Mutational analysis of an antibody Fv designed against a bacterial DUF4180 protein

A tyrosine, set beside a tryptophan on a helix, is the most distinctive residue of the site considered here. It belongs to the target, a bacterial DUF4180 domain-containing protein, and the binder is an antibody Fv. All structures and binding outcomes in this account come from computation rather than experiment.

Target sequence: MEVVERNGKAIALFDTSTRVEQASDMLDLMATAWYQGHCIGMVMDKDSLPKDFFTLSSGIAGEILQKFSNYQFKIAIVGDFSSYVSKSLQSFIYECNKGNSVFFVPTVEEGLDRLAR

Starting design: VH: QVQLVQSGAEVKKPGASVKVSCKASGYTLEMDYFHWVRQAPGQGLEWMGRILIVTGKTKYAPRLQDRVTMTRDTSTSTVYMELSSLRSEDTAVYYCARSVFPDAEDYYWGQGTTVTVSS VL: DVVMTQSPLSLPVTLGQPASISCKSSQSLSRLGRDIFLNWFQQRPGQSPRRLIYEASNRASGVPDRFSGSGSGTDFTLKISRVEAEDVGVYYCMQYLESLLTFGQGTRLEIK

The two are predicted to dock like this:
């Protein structure tokens, strides 16, 4: 885990070796980010998430992202999302990107910019 | 208001194990760390390890790693520390201490549990 | 491992006089130039530790204003402006980087 300051805010960067299989793994990462860097958010590669995260009917995205809402913690998920054809997933990504807490972005730099606003 | 209440004093023989409990009253956030710290008679404070309540994930002091086990029961808001293969130098007061998310600077201490190891 | 070194280890003080305790860490406890992972604790005889100072300089709730903390990086100080009889006990600095705790050896404050 690396800590980056952007616009006076501490943000955790997790490398591509990071694995999240369930919501409690994300709580471990959130605790690490807060206690080690007083981070308000994190940047993560999409491939660190469970594959079923991107299958909305699995409930996995809802479970994980509810923890971010509960603790007022932000996340930017970095990757290429153009290959996903589900209309419900596309709408979910679009609505998240309009908000303040969950971002699906193509680059780490854009993720940092969105989290630091 | 948070209070930490620990189990009562223990007298053990060398080679035995001891299990100390620490119950949190009031609310406990699932993101809290609980620490165990011990103090031998006339000595300073020694950190033994920590547990993240929500996952049960632990980190132990290297000197104790082979003998200490920390667990939790989220339904009762209780954490446990078990120390095996007791020696006379393990005679100490054992404290639990809680760091609170998201205000991680707060540390609340239990009343301590005296463990005496004598032959 | 972060090593915490306190001085003095024994501090006899006359009632009403100031006291000063030094704490040094083997690595910086400052992150992002503003977050300081150092607390001070007081342990009165027969009691569990209680928090006096958090983040090097902030008094905890209920701590008298004669207690103050200062420092950053690797060098920290706890001061008592006028020692009172109830101040007898052992004082510990503690670092908590990565939620891995390390204590100084303790400073025993006594009234002479």
């Amino acid at each position: 885990m690396e800590v980056v300051e952007r616009n006076g805010k501490a943000i955790a960067l997790f490398d591509t070796s990071t694995r999240v299989e369930q919501a409690s793994d994300m709580l471990d990462l959130m605790a690490t980010a807060w206690y080690q860097g007083h981070c308000i958010g994190m940047v993560m590669d999409k491939d660190s998430l469970p594959k079923d995260f991107f299958t909305l009917s699995s409930g996995i995205a809802g479970e994980i992202l509810q923890k971010f809402s509960n603790y007022q913690f932000k996340i930017a998920i970095v990757g290429d999302f153009s290959s996903y054809v589900s209309k419900s997933l596309q709408s979910f990504i679009y609505e998240c990107n309009k908000g303040n807490s969950v971002f699906f972005v193509p680059t780490v730099e854009e993720g940092l910019d969105r989290l630091a606003r | 208001q948070v209070q930490l209440v620990q189990s009562g004093a223990e007298v053990k023989k060398p080679g035995a194990s001891v299990k100390v409990s620490c119950k949190a009253s009031g609310y406990t956030l699932e993101m809290d760390y609980f620490h165990w710290v011990r103090q031998a008679p006339g000595q300073g404070l020694e950190w033994m390890g920590r547990i993240l309540i929500v996952t049960g994930k632990t980190k132990y002091a290297p000197r104790l790693q082979d003998r200490v086990t920390m667990t939790r029961d989220t339904s009762t808001s209780t954490v446990y520390m078990e120390l095996s293969s007791l020696r006379s130098e393990d005679t100490a007061v054992y404290y639990c201490a809680r760091s609170v998310f998201p205000d991680a600077e707060d540390y609340y201490w239990g009343q301590g549990t005296t463990v005496t190891v004598s032959s | 491992d972060v090593v915490m070194t306190q001085s003095p280890l024994s501090l006899p003080v006359t009632l009403g006089q100031p006291a000063s305790i030094s704490c040094k860490s083997s690595q910086s406890l400052s992150r992002l130039g503003r977050d300081i992972f150092l607390n001070w604790f007081q342990q009165r005889p027969g009691q569990s530790p209680r928090r006096l100072i958090y983040e090097a300089s902030n008094r905890a709730s209920g701590v008298p204003d004669r207690f103050s903390g200062s420092g950053s990086g690797t060098d920290f100080t706890l001061k008592i402006s006028r020692v009172e009889a109830e101040d007898v006990g052992v004082y510990y600095c503690m670092q908590y980087l990565e939620s891995l705790l390390t204590f100084g050896q303790g400073t025993r404050l006594e009234i002479k």

Residues are numbered sequentially along each chain, not by an antibody numbering scheme. In the starting model that tyrosine, target Tyr35, is surrounded by heavy-chain Met31, Tyr33, Phe101 and Ala104. CDR-H2 lies along target Ser24, Leu27, Asp28 and Ala31, while the light chain reaches target Ala10, Gln36 and His38.

(1) The first mutant combines heavy-chain Leu29Asn, Asp103Ser and Ala104Pro with light-chain Tyr96Asp. According to the prediction, it binds the target better than the starting design. In CDR-H3, Ala104 rests against target Tyr35, whereas the proline lies against target Trp34 and may also stiffen the loop. Heavy-chain Asn29 and Ser103 graze target Tyr71 and Trp34, respectively, where their predecessors have no stable contact, and light-chain position 96 has none before or after. Light-chain Arg31 gains target Val3, while CDR-L1 gives up packing on target Ala10 and His38. No single mutation can be credited, and all four are carried forward.

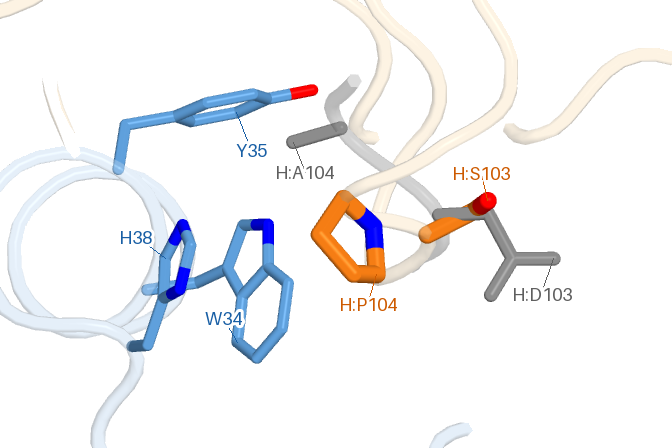
Heavy-chain Ala104Pro and Asp103Ser, with old side chains in gray and new ones in orange, beside target Trp34, Tyr35 and His38 in blue. Throughout, dashed lines are the polar contacts of just the one model drawn; only those that persist from model to model count as bonds in the text.

(2) For the mutant carrying heavy-chain Phe101Asn and light-chain Arg34Tyr, predicted affinity falls relative to the best design so far. The phenylalanine sits among target Trp34, Tyr35 and Tyr71, with its backbone hydrogen-bonded to Tyr35. Asparagine stays against Trp34 and Tyr35 but loses Tyr71 and the bond. Light-chain position 34 only brushes the target in either form, so the likelier cause is a small polar side chain in an aromatic cluster.

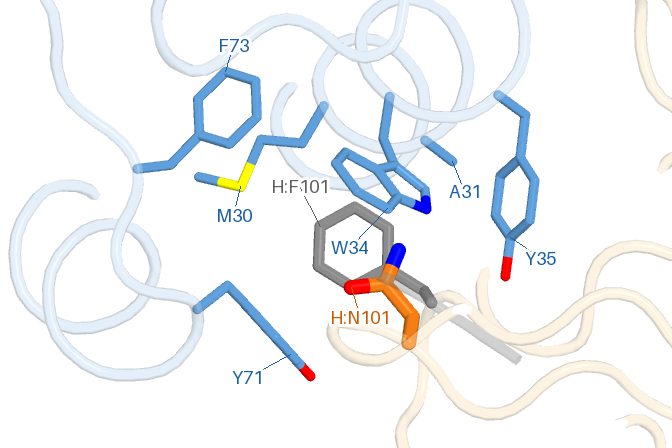
Heavy-chain Phe101Asn among target Trp34, Tyr35, Tyr71 and Phe73.

(3) It seems from the model that heavy-chain Asp32Phe and Tyr33Leu, when placed in the best design so far, are unfavorable to binding. Heavy-chain position 32 remains at the fringe of target Tyr35. Heavy-chain Tyr33 spans target Ala31 and Tyr35, whereas leucine engages only Tyr35, through packing and a backbone hydrogen bond. Heavy-chain Ser99 and Phe101 lose their backbone bonds to that tyrosine, and heavy-chain Thr55 leaves target Ser24. New packing of Phe101 against target Phe73 apparently does not compensate.

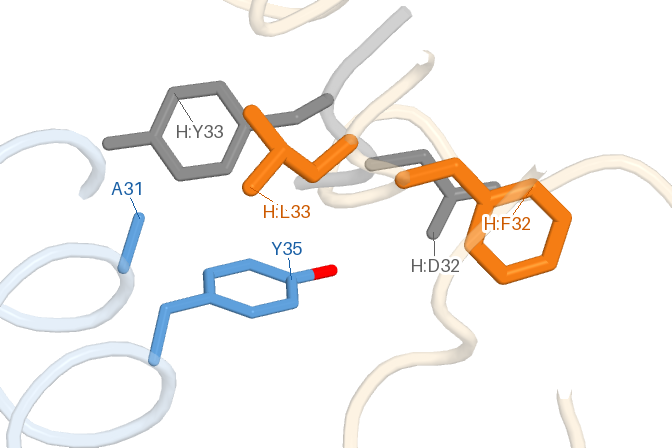
Heavy-chain Tyr33Leu and Asp32Phe with target Ala31 and Tyr35.

(4) Heavy-chain Asn29Val, Phe101Leu and Pro102Met, together with light-chain Leu32Gln, are expected to leave the Fv binding less tightly. Like asparagine before it, leucine at heavy-chain position 101 loses target Tyr71 and the backbone bond to target Tyr35, which suggests that hydrophobicity alone cannot replace the ring. The valine also drops a marginal contact with Tyr71, while the methionine preserves packing on target Trp34. In the light chain, Gln32 and Arg31 no longer pack against the target's N-terminal strand, so the cost may be shared.

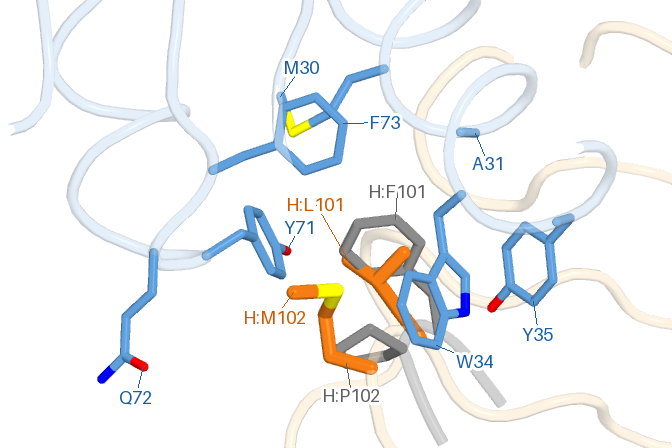
Heavy-chain Phe101Leu and Pro102Met near target Trp34, Tyr35 and Tyr71.

(5) According to the prediction, the mutant with heavy-chain Asn29Arg, Tyr33Lys and Leu52Tyr and light-chain Phe37Lys binds far worse than the best design so far. It cannot be placed reliably on the target, so its contacts are unknown. Lysines replace rings that pack on target Ala31, Tyr35 and Gln36, and a bulkier tyrosine replaces the leucine lying over target Asp28 and Ala31. Buried charge and crowding are plausible but unconfirmed explanations.

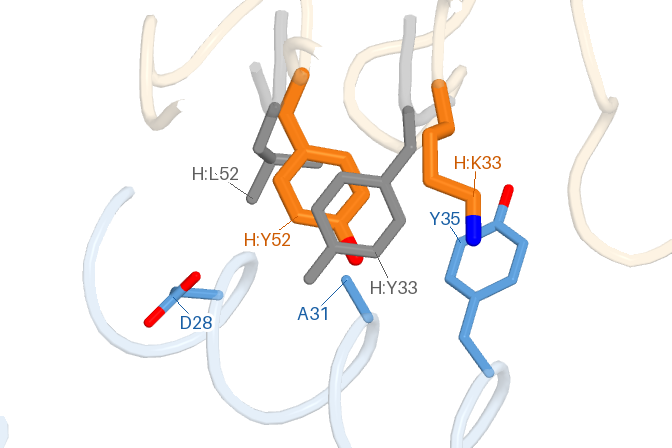
Heavy-chain Leu52Tyr and Tyr33Lys with target Asp28, Ala31 and Tyr35.

(6) With heavy-chain Val100Ile and Ser103Ala and light-chain Phe37Gln and Glu55Tyr, computed affinity falls. Both heavy-chain positions stay peripheral. Light-chain Gln37 exchanges the ring's packing on target Gln36 for a hydrogen bond to its backbone, and light-chain Tyr55 reproduces the glutamate's bond and packing with target His38. Light-chain Arg31 also loses target Val3. Reduced packing may be responsible, although the contacts do not single out a cause.

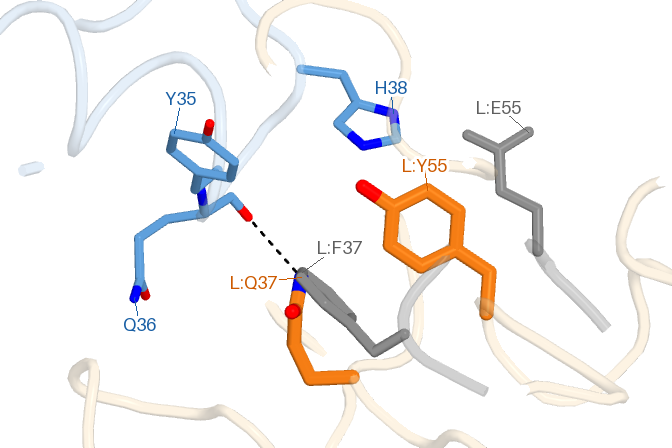
Light-chain Phe37Gln and Glu55Tyr beside target Tyr35, Gln36 and His38.

(7) In the model, heavy-chain Ser103Asn and light-chain Ser99Thr seem largely inconsequential for binding. The asparagine gives up a faint contact with target Trp34, and the threonine skims target Gln36 where serine skims Tyr35. Light-chain Phe37 adds packing on target Gly37 and His38 without evident net benefit. These conservative exchanges involve only marginal contacts, and neither is retained.

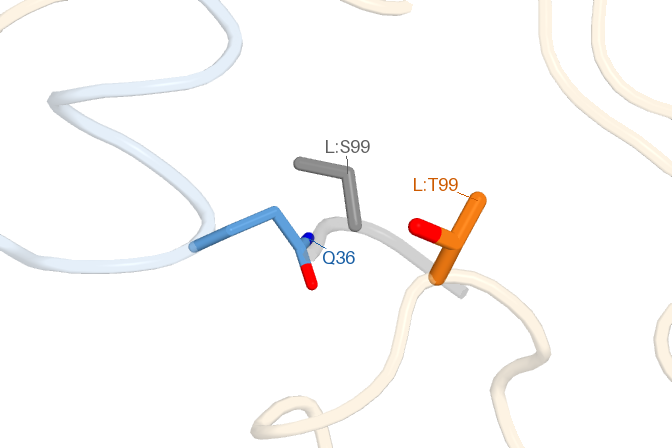
Light-chain Ser99Thr near target Gln36, with the earlier binder superimposed on the new pose.

(8) Heavy-chain Val54Thr, Ser99Thr and Pro104Ala, with light-chain Ser99Asn, are predicted to leave the Fv bound less tightly. Heavy-chain Thr54 lacks the valine's hydrophobic contact with target Leu27, and heavy-chain Ala104 scarcely reaches target Trp34, on which the proline rests. Heavy-chain Thr99 hydrogen-bonds to target Tyr35 and light-chain Asn99 packs against it, but heavy-chain Met31 and Phe101 lose their backbone bonds to it. Light-chain Arg31 again leaves target Val3. Any of these losses could contribute.

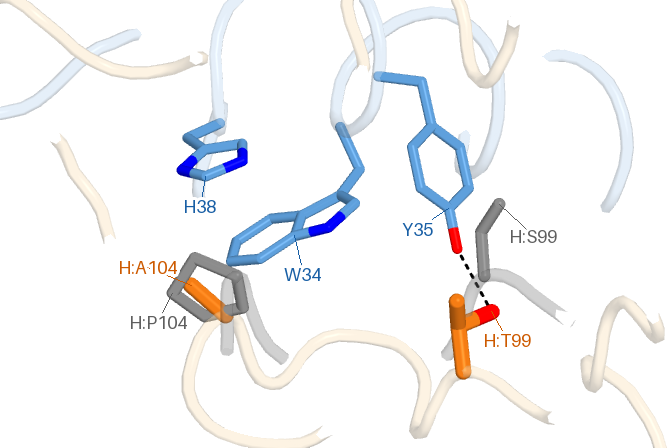
Heavy-chain Pro104Ala and Ser99Thr with target Trp34, Tyr35 and His38.

(9) By the prediction, the mutant with heavy-chain Met31Thr, Lys57Leu, Ser99Thr and Ser103Ala binds far worse than the best design so far. No trustworthy arrangement of the complex emerges, so only the old contacts offer guidance. Heavy-chain Met31 reaches across target Leu27, Met30, Ala31 and Tyr71, a hydrophobic patch that a short, polar threonine would probably cover poorly. This is the leading suspect, though the replaced heavy-chain Lys57 and Ser99 also contact the target, at Asp28 and Tyr35.

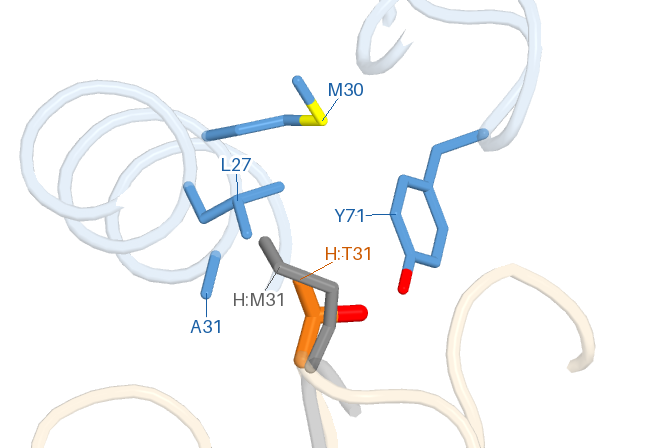
Heavy-chain Met31Thr with target Leu27, Met30, Ala31 and Tyr71.

(10) For heavy-chain Lys57Ser alone, predicted affinity rises relative to the best design so far. The lysine lies against target Asp28 but, despite their opposite charges, forms no salt bridge. Serine hardly touches the aspartate, and heavy-chain Thr55 now packs against it and hydrogen-bonds to it. Shortening the side chain plausibly makes room for this better-placed partner. Light-chain Leu32 also regains target Ala10. The mutation is carried forward.

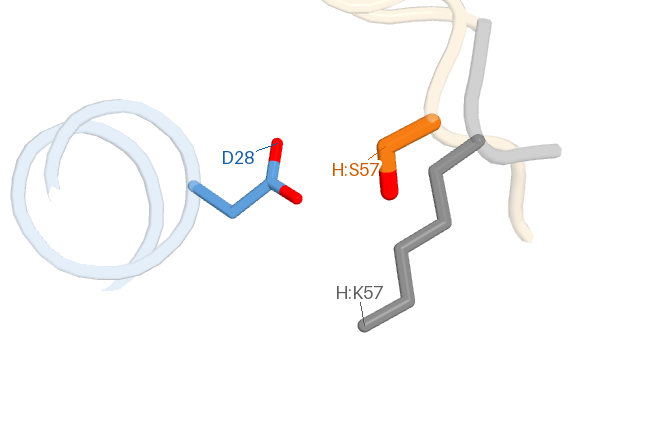
Heavy-chain Lys57Ser beside target Asp28.

(11) Light-chain Arg34Lys, placed in the best design so far, seems to make little difference to predicted binding. Arginine brushes target Glu5, Gly8 and Ala10, and lysine brushes Glu5 and Gly8. Either long, positive side chain appears acceptable in so loose a contact, and arginine stays.

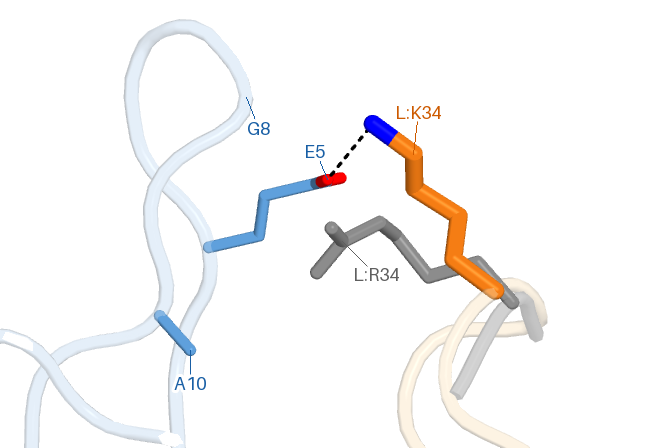
Light-chain Arg34Lys near target Glu5, Gly8 and Ala10.

(12) Heavy-chain Tyr33Gln is expected to leave the Fv binding less tightly. Glutamine keeps both the backbone hydrogen bond and the packing with target Tyr35 but loses target Ala31, and light-chain Leu32 leaves target Ala10. Leucine at this heavy-chain position also misses Ala31 in mutant 3. With the mutation now isolated, the likely inference is that the broad aromatic ring serves to bridge successive turns of the target helix.

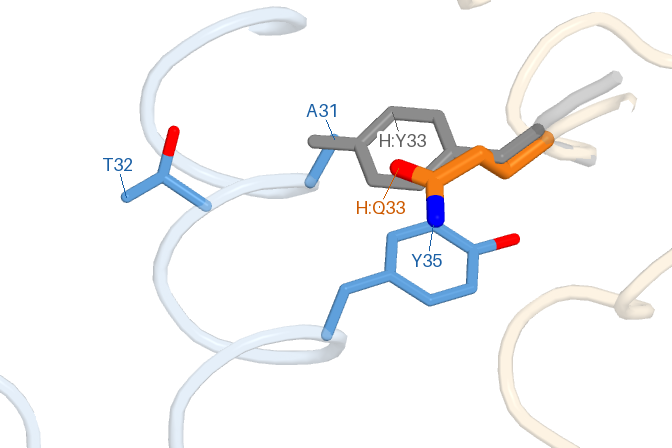
Heavy-chain Tyr33Gln with target Ala31, Thr32 and Tyr35.

(13) According to the prediction, the mutant with heavy-chain Pro102Gln and light-chain Ser99Asp binds better than the best design so far. Glutamine preserves the proline's packing on target Trp34 and adds a hydrogen bond to the backbone of target Tyr71. Aspartate packs against target Gln36, which serine only grazes, and hydrogen-bonds to it, as suits a carboxylate facing an amide. The backbone of light-chain Asp96 also bonds to Gln36, light-chain Ile36 meets target Gly37, and heavy-chain Glu30 regains a salt bridge with target Lys67, although light-chain Leu32 loses target Ala10. The two contributions cannot be separated, and both mutations are carried forward.

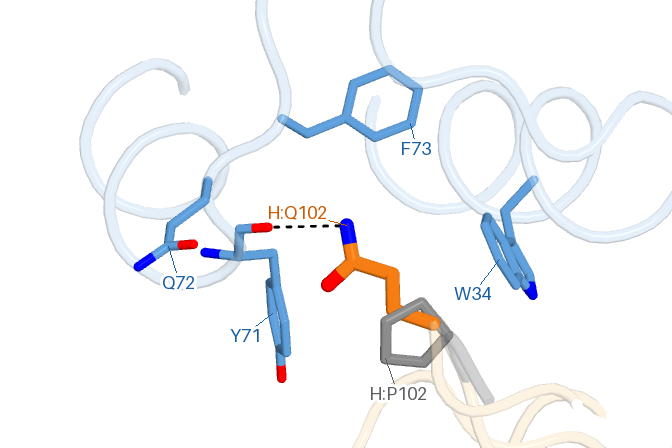
Heavy-chain Pro102Gln among target Trp34, Tyr71, Gln72 and Phe73.

(14) For heavy-chain Tyr33Gly and Val54Ala with light-chain Leu32Pro and Asp99Ser, modelled affinity falls. The glycine retains only its backbone bond to target Tyr35, and the alanine scarcely reaches target Leu27. The proline keeps target Val3 and Val4 but loses Glu5, whose salt bridge with light-chain Arg34 also disappears. Light-chain positions 96 and 99 both lose their hydrogen bonds to target Gln36. New CDR-L1 contacts around target Gly37 and His38 apparently fail to offset this general trimming.

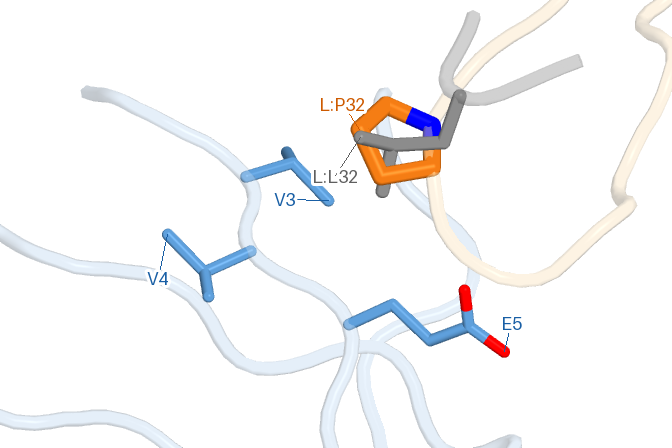
Light-chain Leu32Pro beside target Val3, Val4 and Glu5.

The best design overall is mutant 13, which carries heavy-chain Leu29Asn, Lys57Ser, Pro102Gln, Asp103Ser and Ala104Pro, and light-chain Tyr96Asp and Ser99Asp. Its interface is modelled with confidence, and it is predicted to bind far better than the starting design.

Final design: VH: QVQLVQSGAEVKKPGASVKVSCKASGYTNEMDYFHWVRQAPGQGLEWMGRILIVTGSTKYAPRLQDRVTMTRDTSTSTVYMELSSLRSEDTAVYYCARSVFQSPEDYYWGQGTTVTVSS VL: DVVMTQSPLSLPVTLGQPASISCKSSQSLSRLGRDIFLNWFQQRPGQSPRRLIYEASNRASGVPDRFSGSGSGTDFTLKISRVEAEDVGVYYCMQDLEDLLTFGQGTRLEIK

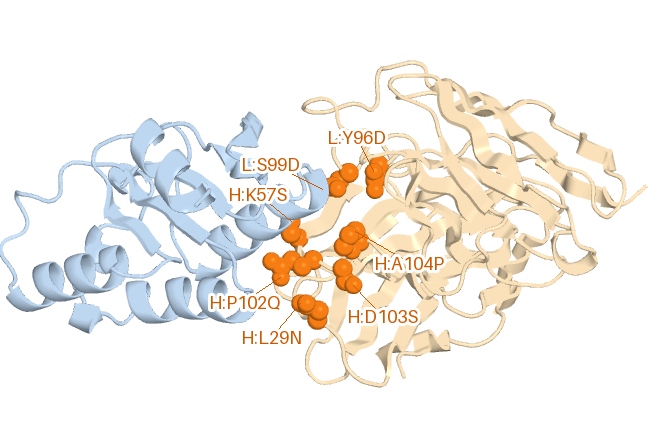
The whole final complex, with the target in pale blue, the binder in pale orange and side chains that differ from the start as orange spheres.

The predictions favor a binder that surrounds target Tyr35 with large hydrophobic side chains and backbone hydrogen bonds. The heavy chain supplies this core through a long nonpolar Met31 over target Leu27, Met30 and Ala31, an aromatic Tyr33 across target Ala31 and Tyr35, and an aromatic Phe101 among target Trp34, Tyr35 and Tyr71. Of these, only Tyr33 is tested alone. Compact nonpolar residues at heavy-chain positions 52, 54 and 104 complete the packing.

Around the core, the predictions favor well-placed polar groups: a small serine at heavy-chain position 57 with Thr55 bonded to target Asp28, glutamine at heavy-chain position 102 reaching the backbone of target Tyr71, and aspartate at light-chain position 99 facing target Gln36. Conservative exchanges at heavy-chain position 103 and light-chain position 34 appear tolerated. The changes to avoid are shrinking the core side chains, making them polar or charged, and giving up the backbone hydrogen bonds to target Tyr35.